# Exploring a minibinder against Cas2

The surface this binder covers on Cas2, a bacterial CRISPR-associated endoribonuclease, is a stretch of beta sheet and its bordering loops, where nonpolar side chains lie among polar and charged ones. The binder is 63 residues long and rests two helices against it.

Target sequence: MFVVISYDITDNKRRTKIHNILKSYGQWVQYSIFECDLTNTQYAKLRHRLSKLIKEDSDSIRFYFLGQCCQGKIERIGGEQPSDDTIFFA

Starting binder: SLEEKKKAVEELRKEFQKAFNLVMDEMMRKLEGKPFEERREAARGIIEVFREKFQELKAEILS

Backbone model:
Amino acid sequence: MFVVISYDITDNKRRTKIHNILKSYGQWVQYSIFECDLTNTQYAKLRHRLSKLIKEDSDSIRFYFLGQCCQGKIERIGGEQPSDDTIFFA
Amino acid sequence: SLEEKKKAVEELRKEFQKAFNLVMDEMMRKLEGKPFEERREAARGIIEVFREKFQELKAEILS
Repeated sequence: MFVVISYDITDNKRRTKIHNILKSYGQWVQYSIFECDLTNTQYAKLRHRLSKLIKEDSDSIRFYFLGQCCQGKIERIGGEQPSDDTIFFA
Repeated sequence: SLEEKKKAVEELRKEFQKAFNLVMDEMMRKLEGKPFEERREAARGIIEVFREKFQELKAEILS
């Protein structure tokens, strides 16, 4: 599974722990973004580890599944449902 | 001051993460059902654009 992970963690200590976990599964791209090539078993373990650290009322993690196996799914831990009322361009 | 510049960079980072998520969410919706290669190329493009722009604005703040 090829997955892009974007995380927004409010606490600095918790953010560092999550960053260090993600380094064992994939490559840091920038700031709070990782690219990972995971098996289903690795993803399940990663998601479980992250869910134990996150505070769902203040933190969020998004998993953008780019691969064919997942049909372009987005999975989340924490956060609100996205709104499509604003799009920013670079 | 250096402290004001550090705060401005952190605010920039937070705004970029929000914007990145919105653009990625829209890309995933638009490319639902499309081949993997299209989503991968689009994701790589979005990542590169946000990386370049963030570094540019960060450098302006710190200058």

All structures and binding effects here are computed, not measured. Each candidate is made from the best design so far, called the template, and compared with it. Replacements carry forward only when a candidate becomes the new template.

## F20H+E26W

On the binder's first helix, Phe20 rests against target Ser6 and Ile33, while Glu26 has no lasting contact. In the F20H+E26W variant, the predicted bond with the target is far weaker than in the template.

No reliable bound structure emerges. The smaller, more polar histidine may cover Ile33 poorly, though the tryptophan could also be responsible.

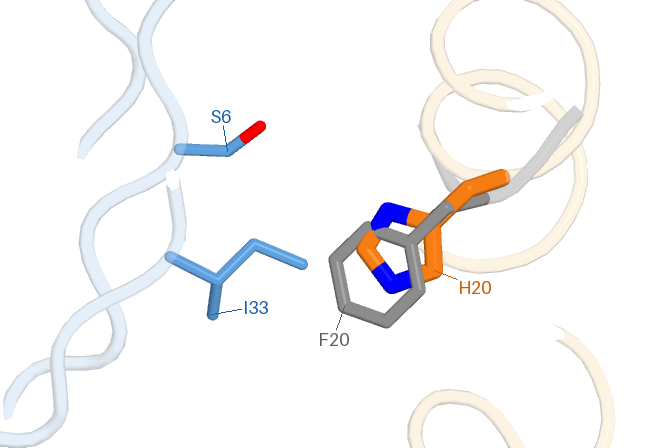
F20H beside target Ser6 and Ile33, with the old side chain in gray, the new one in orange and target residues in blue. The close-ups each come from a single predicted structure, whose polar contacts are dashed; only those that persist from model to model count as bonds in the text.

## Q17W+M24I

On the same helix, Gln17 hydrogen-bonds to target Ser6, and Met24 lies against target Val4 and Tyr64. The Q17W+M24I variant is predicted to engage the target far less strongly than the template does.

Its placement is uncertain. Tryptophan may be too bulky for glutamine's polar niche, and branched isoleucine lacks methionine's reach.

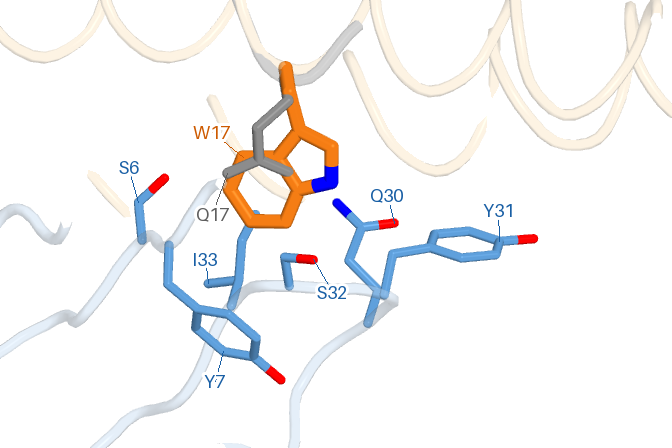
Q17W, overlaid on the template's pose, near target Ser6, Tyr31, Ser32 and Ile33.

## M28Y+F36L

Binder Met28 nestles among target Tyr64, Leu66, Gly72 and Ile74, while Phe36, on the second helix, meets target Phe2, Leu66 and Gly67. Going by the prediction, the M28Y+F36L variant probably binds less strongly than the template.

There is no dependable structure to inspect, but adding a rigid ring at one position and removing one at the other could spoil the fit around Leu66.

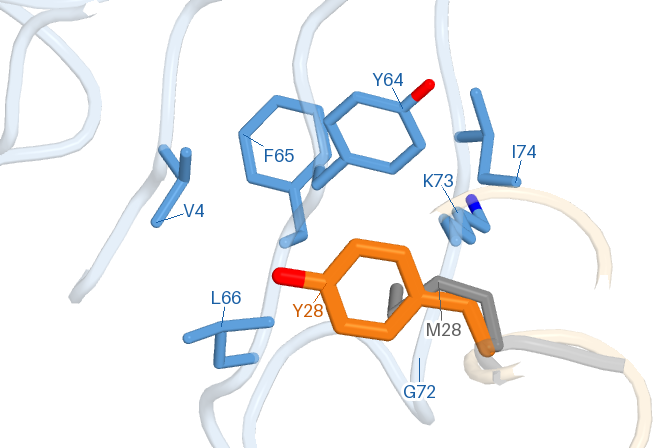
M28Y, overlaid on the template's pose, among target Tyr64, Leu66, Gly72 and Ile74.

## D25P+F50Y

Asp25, on the first helix, forms a salt bridge with target Arg62 and a hydrogen bond with target Tyr64. Phe50, on the second, only grazes target Gln30. With D25P+F50Y on the binder, predicted affinity falls far below the template's.

The complex cannot be modelled with confidence. Proline is the likelier cause, since it removes the charge and disrupts helices, but its effect is not isolated.

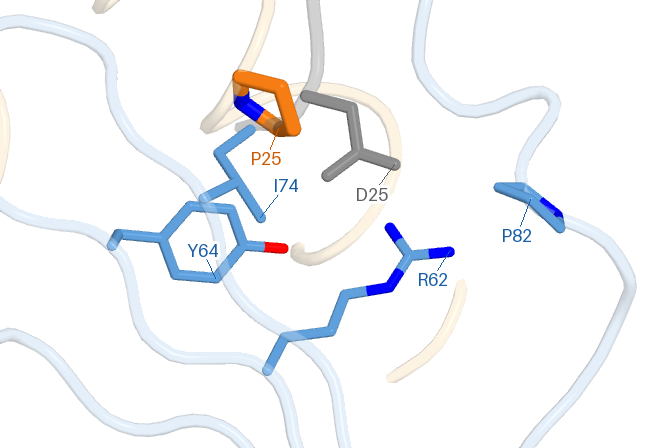
D25P near target Arg62, Tyr64 and Ile74.

## N21W+I47N

Binder Asn21 hydrogen-bonds to target Ser6, leans on Arg62 and shares a backbone hydrogen bond with Tyr64. Ile47, on the second helix, touches target Val4 and Val29. In the N21W+I47N variant, the computed bond with the target is much weaker than in the template.

No clear binding position appears. Plausibly, tryptophan crowds a polar site while asparagine gives up a nonpolar contact.

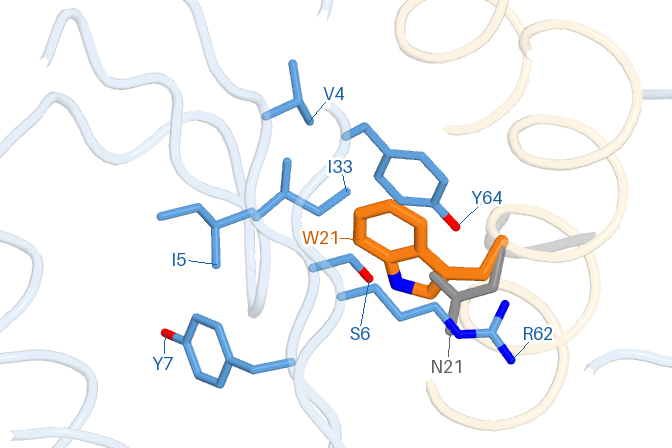
N21W, overlaid on the template's pose, near target Ser6, Arg62 and Tyr64.

## A19Y

Ala19, on the first helix, makes no sustained contact with Cas2. The A19Y variant is predicted to engage the target about as strongly as the template does.

Tyrosine finds no steady partner either, which probably explains why its bulk matters little. The template keeps alanine.

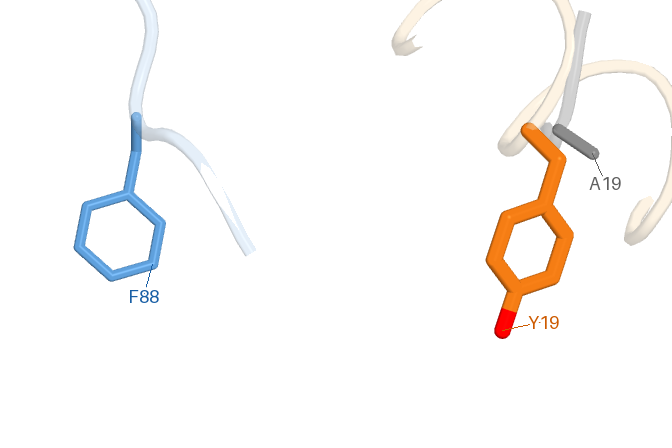
A19Y shown with target Phe88.

## F50R

Here binder Phe50, which just brushes target Gln30, becomes arginine. The F50R variant is expected to bind far more strongly, and it becomes the template.

Arg50 hydrogen-bonds to target Gln30 and the backbone of Tyr31, and lies against Gln30 and Ile33. Binder Gln17 gains a hydrogen bond to the backbone of target Ser32, while binder Ile47 gains a backbone hydrogen bond to Gln30 and leaves target Val4. Arginine seems to suit this site because its long stem can pack while its tip donates hydrogen bonds.

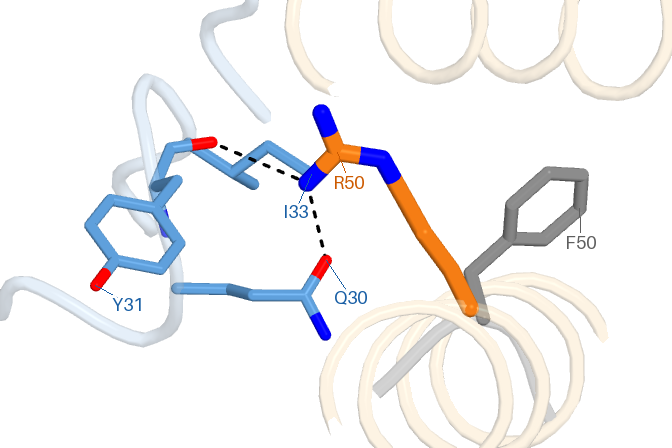
F50R beside target Gln30, Tyr31 and Ile33.

## K14R

Lys14, on the first helix, has no regular partner on the target. With K14R on the binder, predicted affinity decreases relative to the template.

Arg14 forms a salt bridge with target Asp8, and some new packing appears elsewhere. However, binder Arg50 and Arg39 lose their hydrogen bonds to target Gln30 and Gly67, respectively, and binder Met28 leaves target Phe65. These losses may outweigh the bridge.

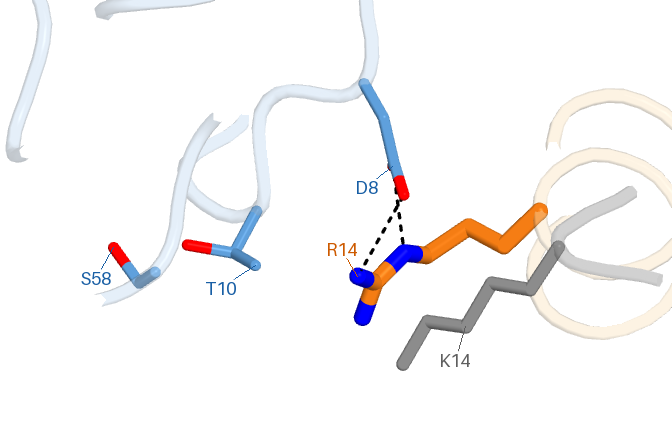
K14R near target Asp8, Thr10 and Ser58.

## F36V+R40L

On the second helix, Phe36 covers target Phe2, Leu66 and Gly67, and Arg40 also touches Phe2. In the F36V+R40L variant, the modelled bond with the target is weaker than in the template.

Val36 meets target Gly67 and Gln68, leaving Phe2 and Leu66 to Leu40, and binder Arg50 loses its hold on target Gln30. That loss, or the missing aromatic ring, may explain the decline.

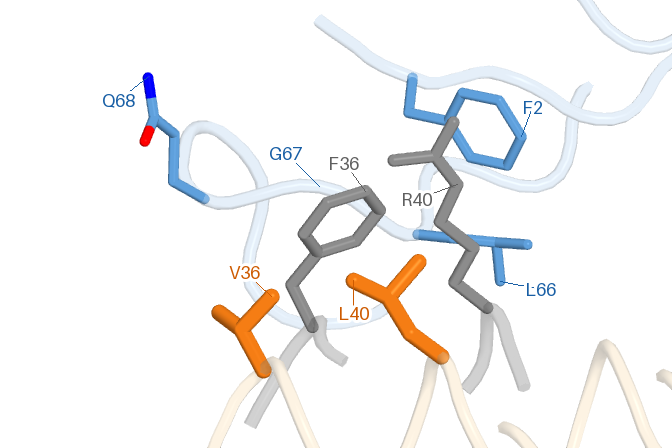
F36V+R40L beside target Phe2, Leu66, Gly67 and Gln68.

## F20K+M28Y

Binder Phe20 covers target Ser6 and Ile33, and Met28 sits among target Tyr64, Phe65, Leu66, Gly72 and Ile74. The F20K+M28Y variant is predicted to engage the target much less strongly than the template does.

The bound arrangement is unresolved. Burying lysine's charge against Ile33 would probably be costly, and tyrosine may not fit where flexible methionine does.

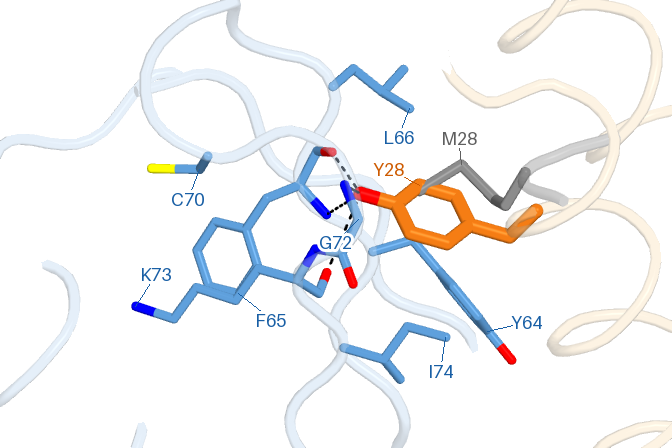
M28Y among target Tyr64, Phe65, Leu66 and Ile74.

## E32S+I47S

Glu32, in the binder's loop, skims target Gln71. Binder Ile47 now rests on target Gln30 and Ile33, with a backbone hydrogen bond to Gln30. As modelled, the E32S+I47S variant probably binds less strongly than the template.

Ser32 stays at the fringe. Ser47 keeps the backbone bond but loses the packing, which suggests that nonpolar bulk is useful there.

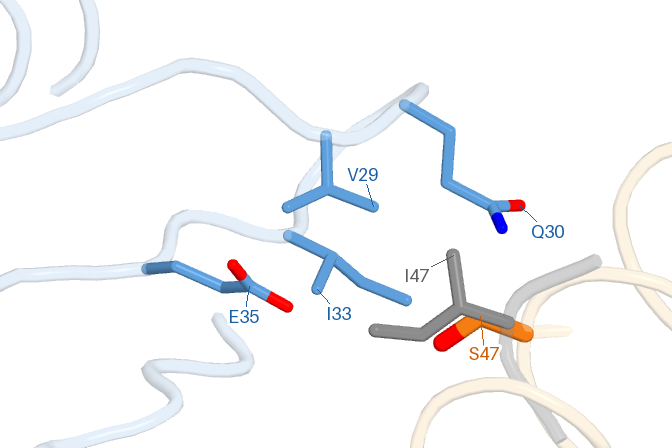
I47S near target Val29, Gln30 and Ile33.

## R50V

Binder Arg50 hydrogen-bonds to target Gln30 and the Tyr31 backbone, and presses against Gln30 and Ile33. With R50V on the binder, computed affinity drops sharply relative to the template.

Valine hardly reaches Tyr31, and binder Gln17 loses its bond to target Ser32. A short nonpolar side chain apparently cannot do arginine's job.

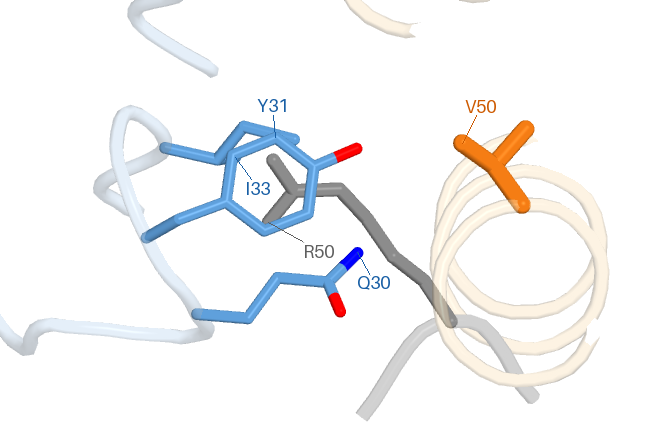
R50V beside target Gln30, Tyr31 and Ile33.

## F16S+R51G

Phe16, on the first helix, has no stable target contact, while Arg51, on the second, leans on target Gln30. In the F16S+R51G variant, the predicted bond with the target is stronger than in the template, so this candidate takes its place.

Ser16 also makes no lasting contact. Gly51 forms a backbone hydrogen bond to Gln30, although binder Arg50 stops packing against that residue. Removing the side chain at 51 may let Gln30 approach the helix, but neither replacement can be credited alone.

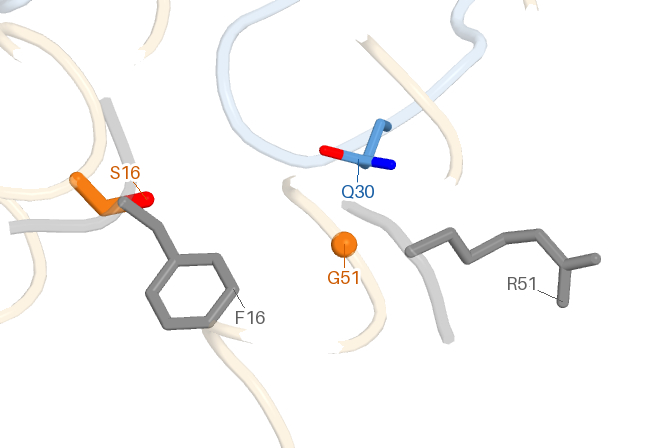
F16S+R51G shown with target Gln30.

## M24F

Binder Met24 lies over target Val4 and Tyr64 on the sheet. The M24F variant is predicted to engage the target less strongly than the template does.

Phenylalanine touches the same residues, but despite new packing elsewhere, binder Ile47 and Arg50 lose their hydrogen bonds to target Gln30. The stiff ring may shift how the helices sit.

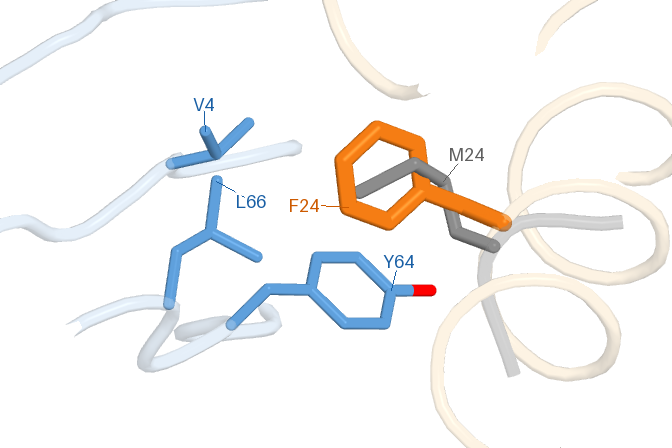
M24F near target Val4, Tyr64 and Leu66.

## F20N+G33F

Binder Phe20 sits on target Ser6 and Ile33, and Gly33, in the binder's loop, scarcely meets target Gln71. The F20N+G33F variant is expected to bind far less strongly than the template.

Binder Phe33 and Glu32 now lie against Gln71, but Asn20 only grazes Ile33. The hydrogen bonds from binder Ile47 and Arg50 to target Gln30 also disappear. Extra loop contact seems a poor trade for the ring on the sheet.

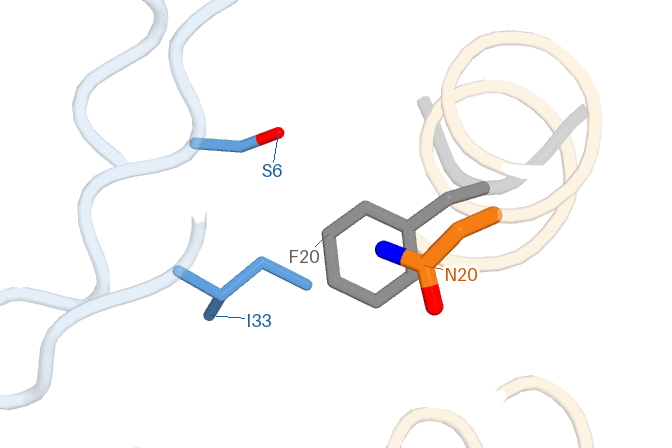
F20N beside target Ser6 and Ile33.

## E10D+K14R

On the first helix, Glu10 lightly touches target Arg15, and Lys14 now brushes target Asp8. With E10D+K14R on the binder, predicted affinity increases, making this candidate the template.

Asp10 has no steady contact, while Arg14 forms a salt bridge with Asp8. This time binder Arg50 keeps its hydrogen bond to target Gln30 and adds packing against Tyr31. The bridge may pay off only when that region stays intact. Since the template has changed since K14R was tried alone, the difference cannot be assigned to E10D.

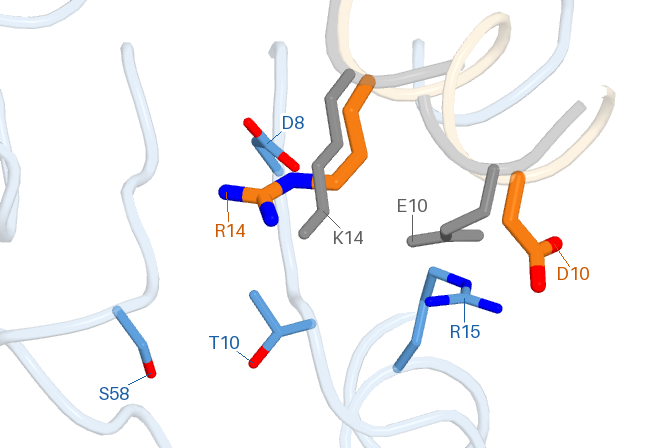
E10D+K14R near target Asp8, Thr10 and Arg15.

## R50Y

Binder Arg50 hydrogen-bonds to target Gln30 and the Tyr31 backbone while resting on Tyr31 and Ile33. In the R50Y variant, the modelled bond with the target is far weaker than in the template.

Tyr50 finds no stable contact, binder Gln17 loses its bond to target Ser32, and binder Ile47 parts from Gln30. A hydroxyl on a rigid ring appears to be no substitute for arginine's flexible reach.

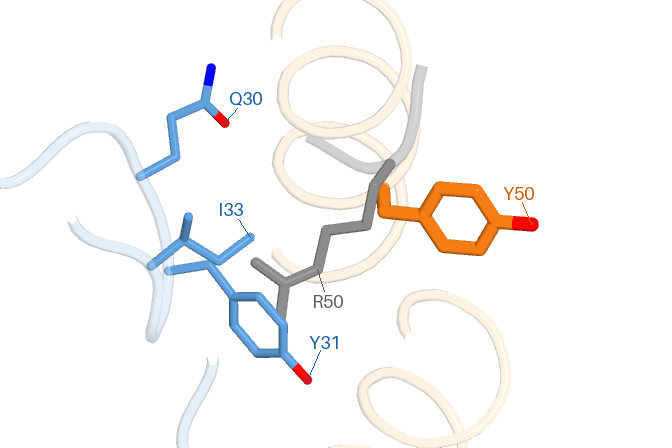
R50Y beside target Gln30, Tyr31 and Ile33.

## I47L+R50F

Binder Ile47 and Arg50 both contact target Gln30 and Ile33, and Arg50 also holds Tyr31. The I47L+R50F variant is predicted to engage the target far less strongly than the template does.

Leu47 keeps the backbone hydrogen bond to Gln30 and settles against target Val29 and Ile33, but Phe50 merely skims Gln30 and Tyr31. Losing arginine is the likely cause, given the other results at 50, though leucine's own effect is unknown.

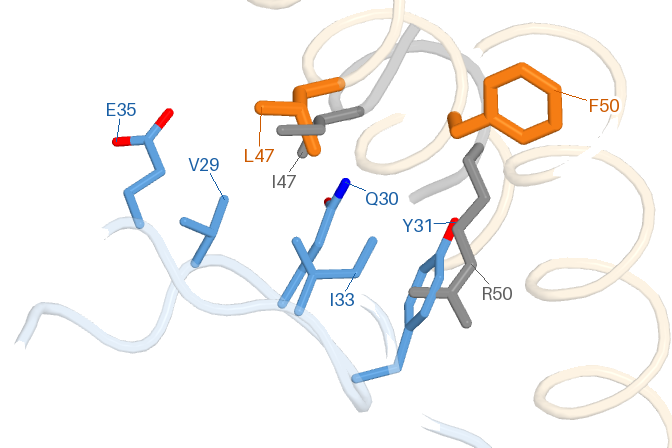
I47L+R50F near target Val29, Gln30, Tyr31 and Ile33.

## What Cas2 wants from a binder

The best design carries E10D+K14R+F16S+F50R+R51G and is predicted to bind far more strongly than the starting one.

Final binder: SLEEKKKAVDELRRESQKAFNLVMDEMMRKLEGKPFEERREAARGIIEVRGEKFQELKAEILS

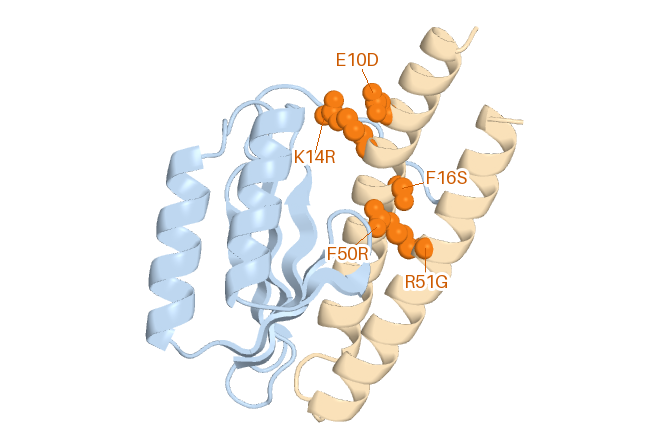
The final complex, with the target in pale blue, the binder in pale orange and side chains that differ from the start as orange spheres.

Most clearly, the predictions favor arginine at binder position 50, where a long, flexible side chain can hydrogen-bond to target Gln30 and the Tyr31 backbone. Valine, tyrosine and phenylalanine all fare much worse.

Across the sheet and its loops, they favor nonpolar binder residues: aromatic Phe20 and Phe36, flexible Met24 and Met28, and branched Ile47. Alongside these, polar Gln17, Asn21 and Asp25 meet target Ser6, Arg62 and Tyr64. Except for Met24, the evidence for these positions comes from paired replacements. Likewise, binder Gly51 is favored together with Ser16, and Arg14, facing target Asp8, together with Asp10.

The predictions argue against polar residues at binder positions 20 and 47, large rings at 17, 21, 24 and 28, and proline at 25. They also suggest avoiding new contacts that come at the cost of the hydrogen bonds to target Gln30.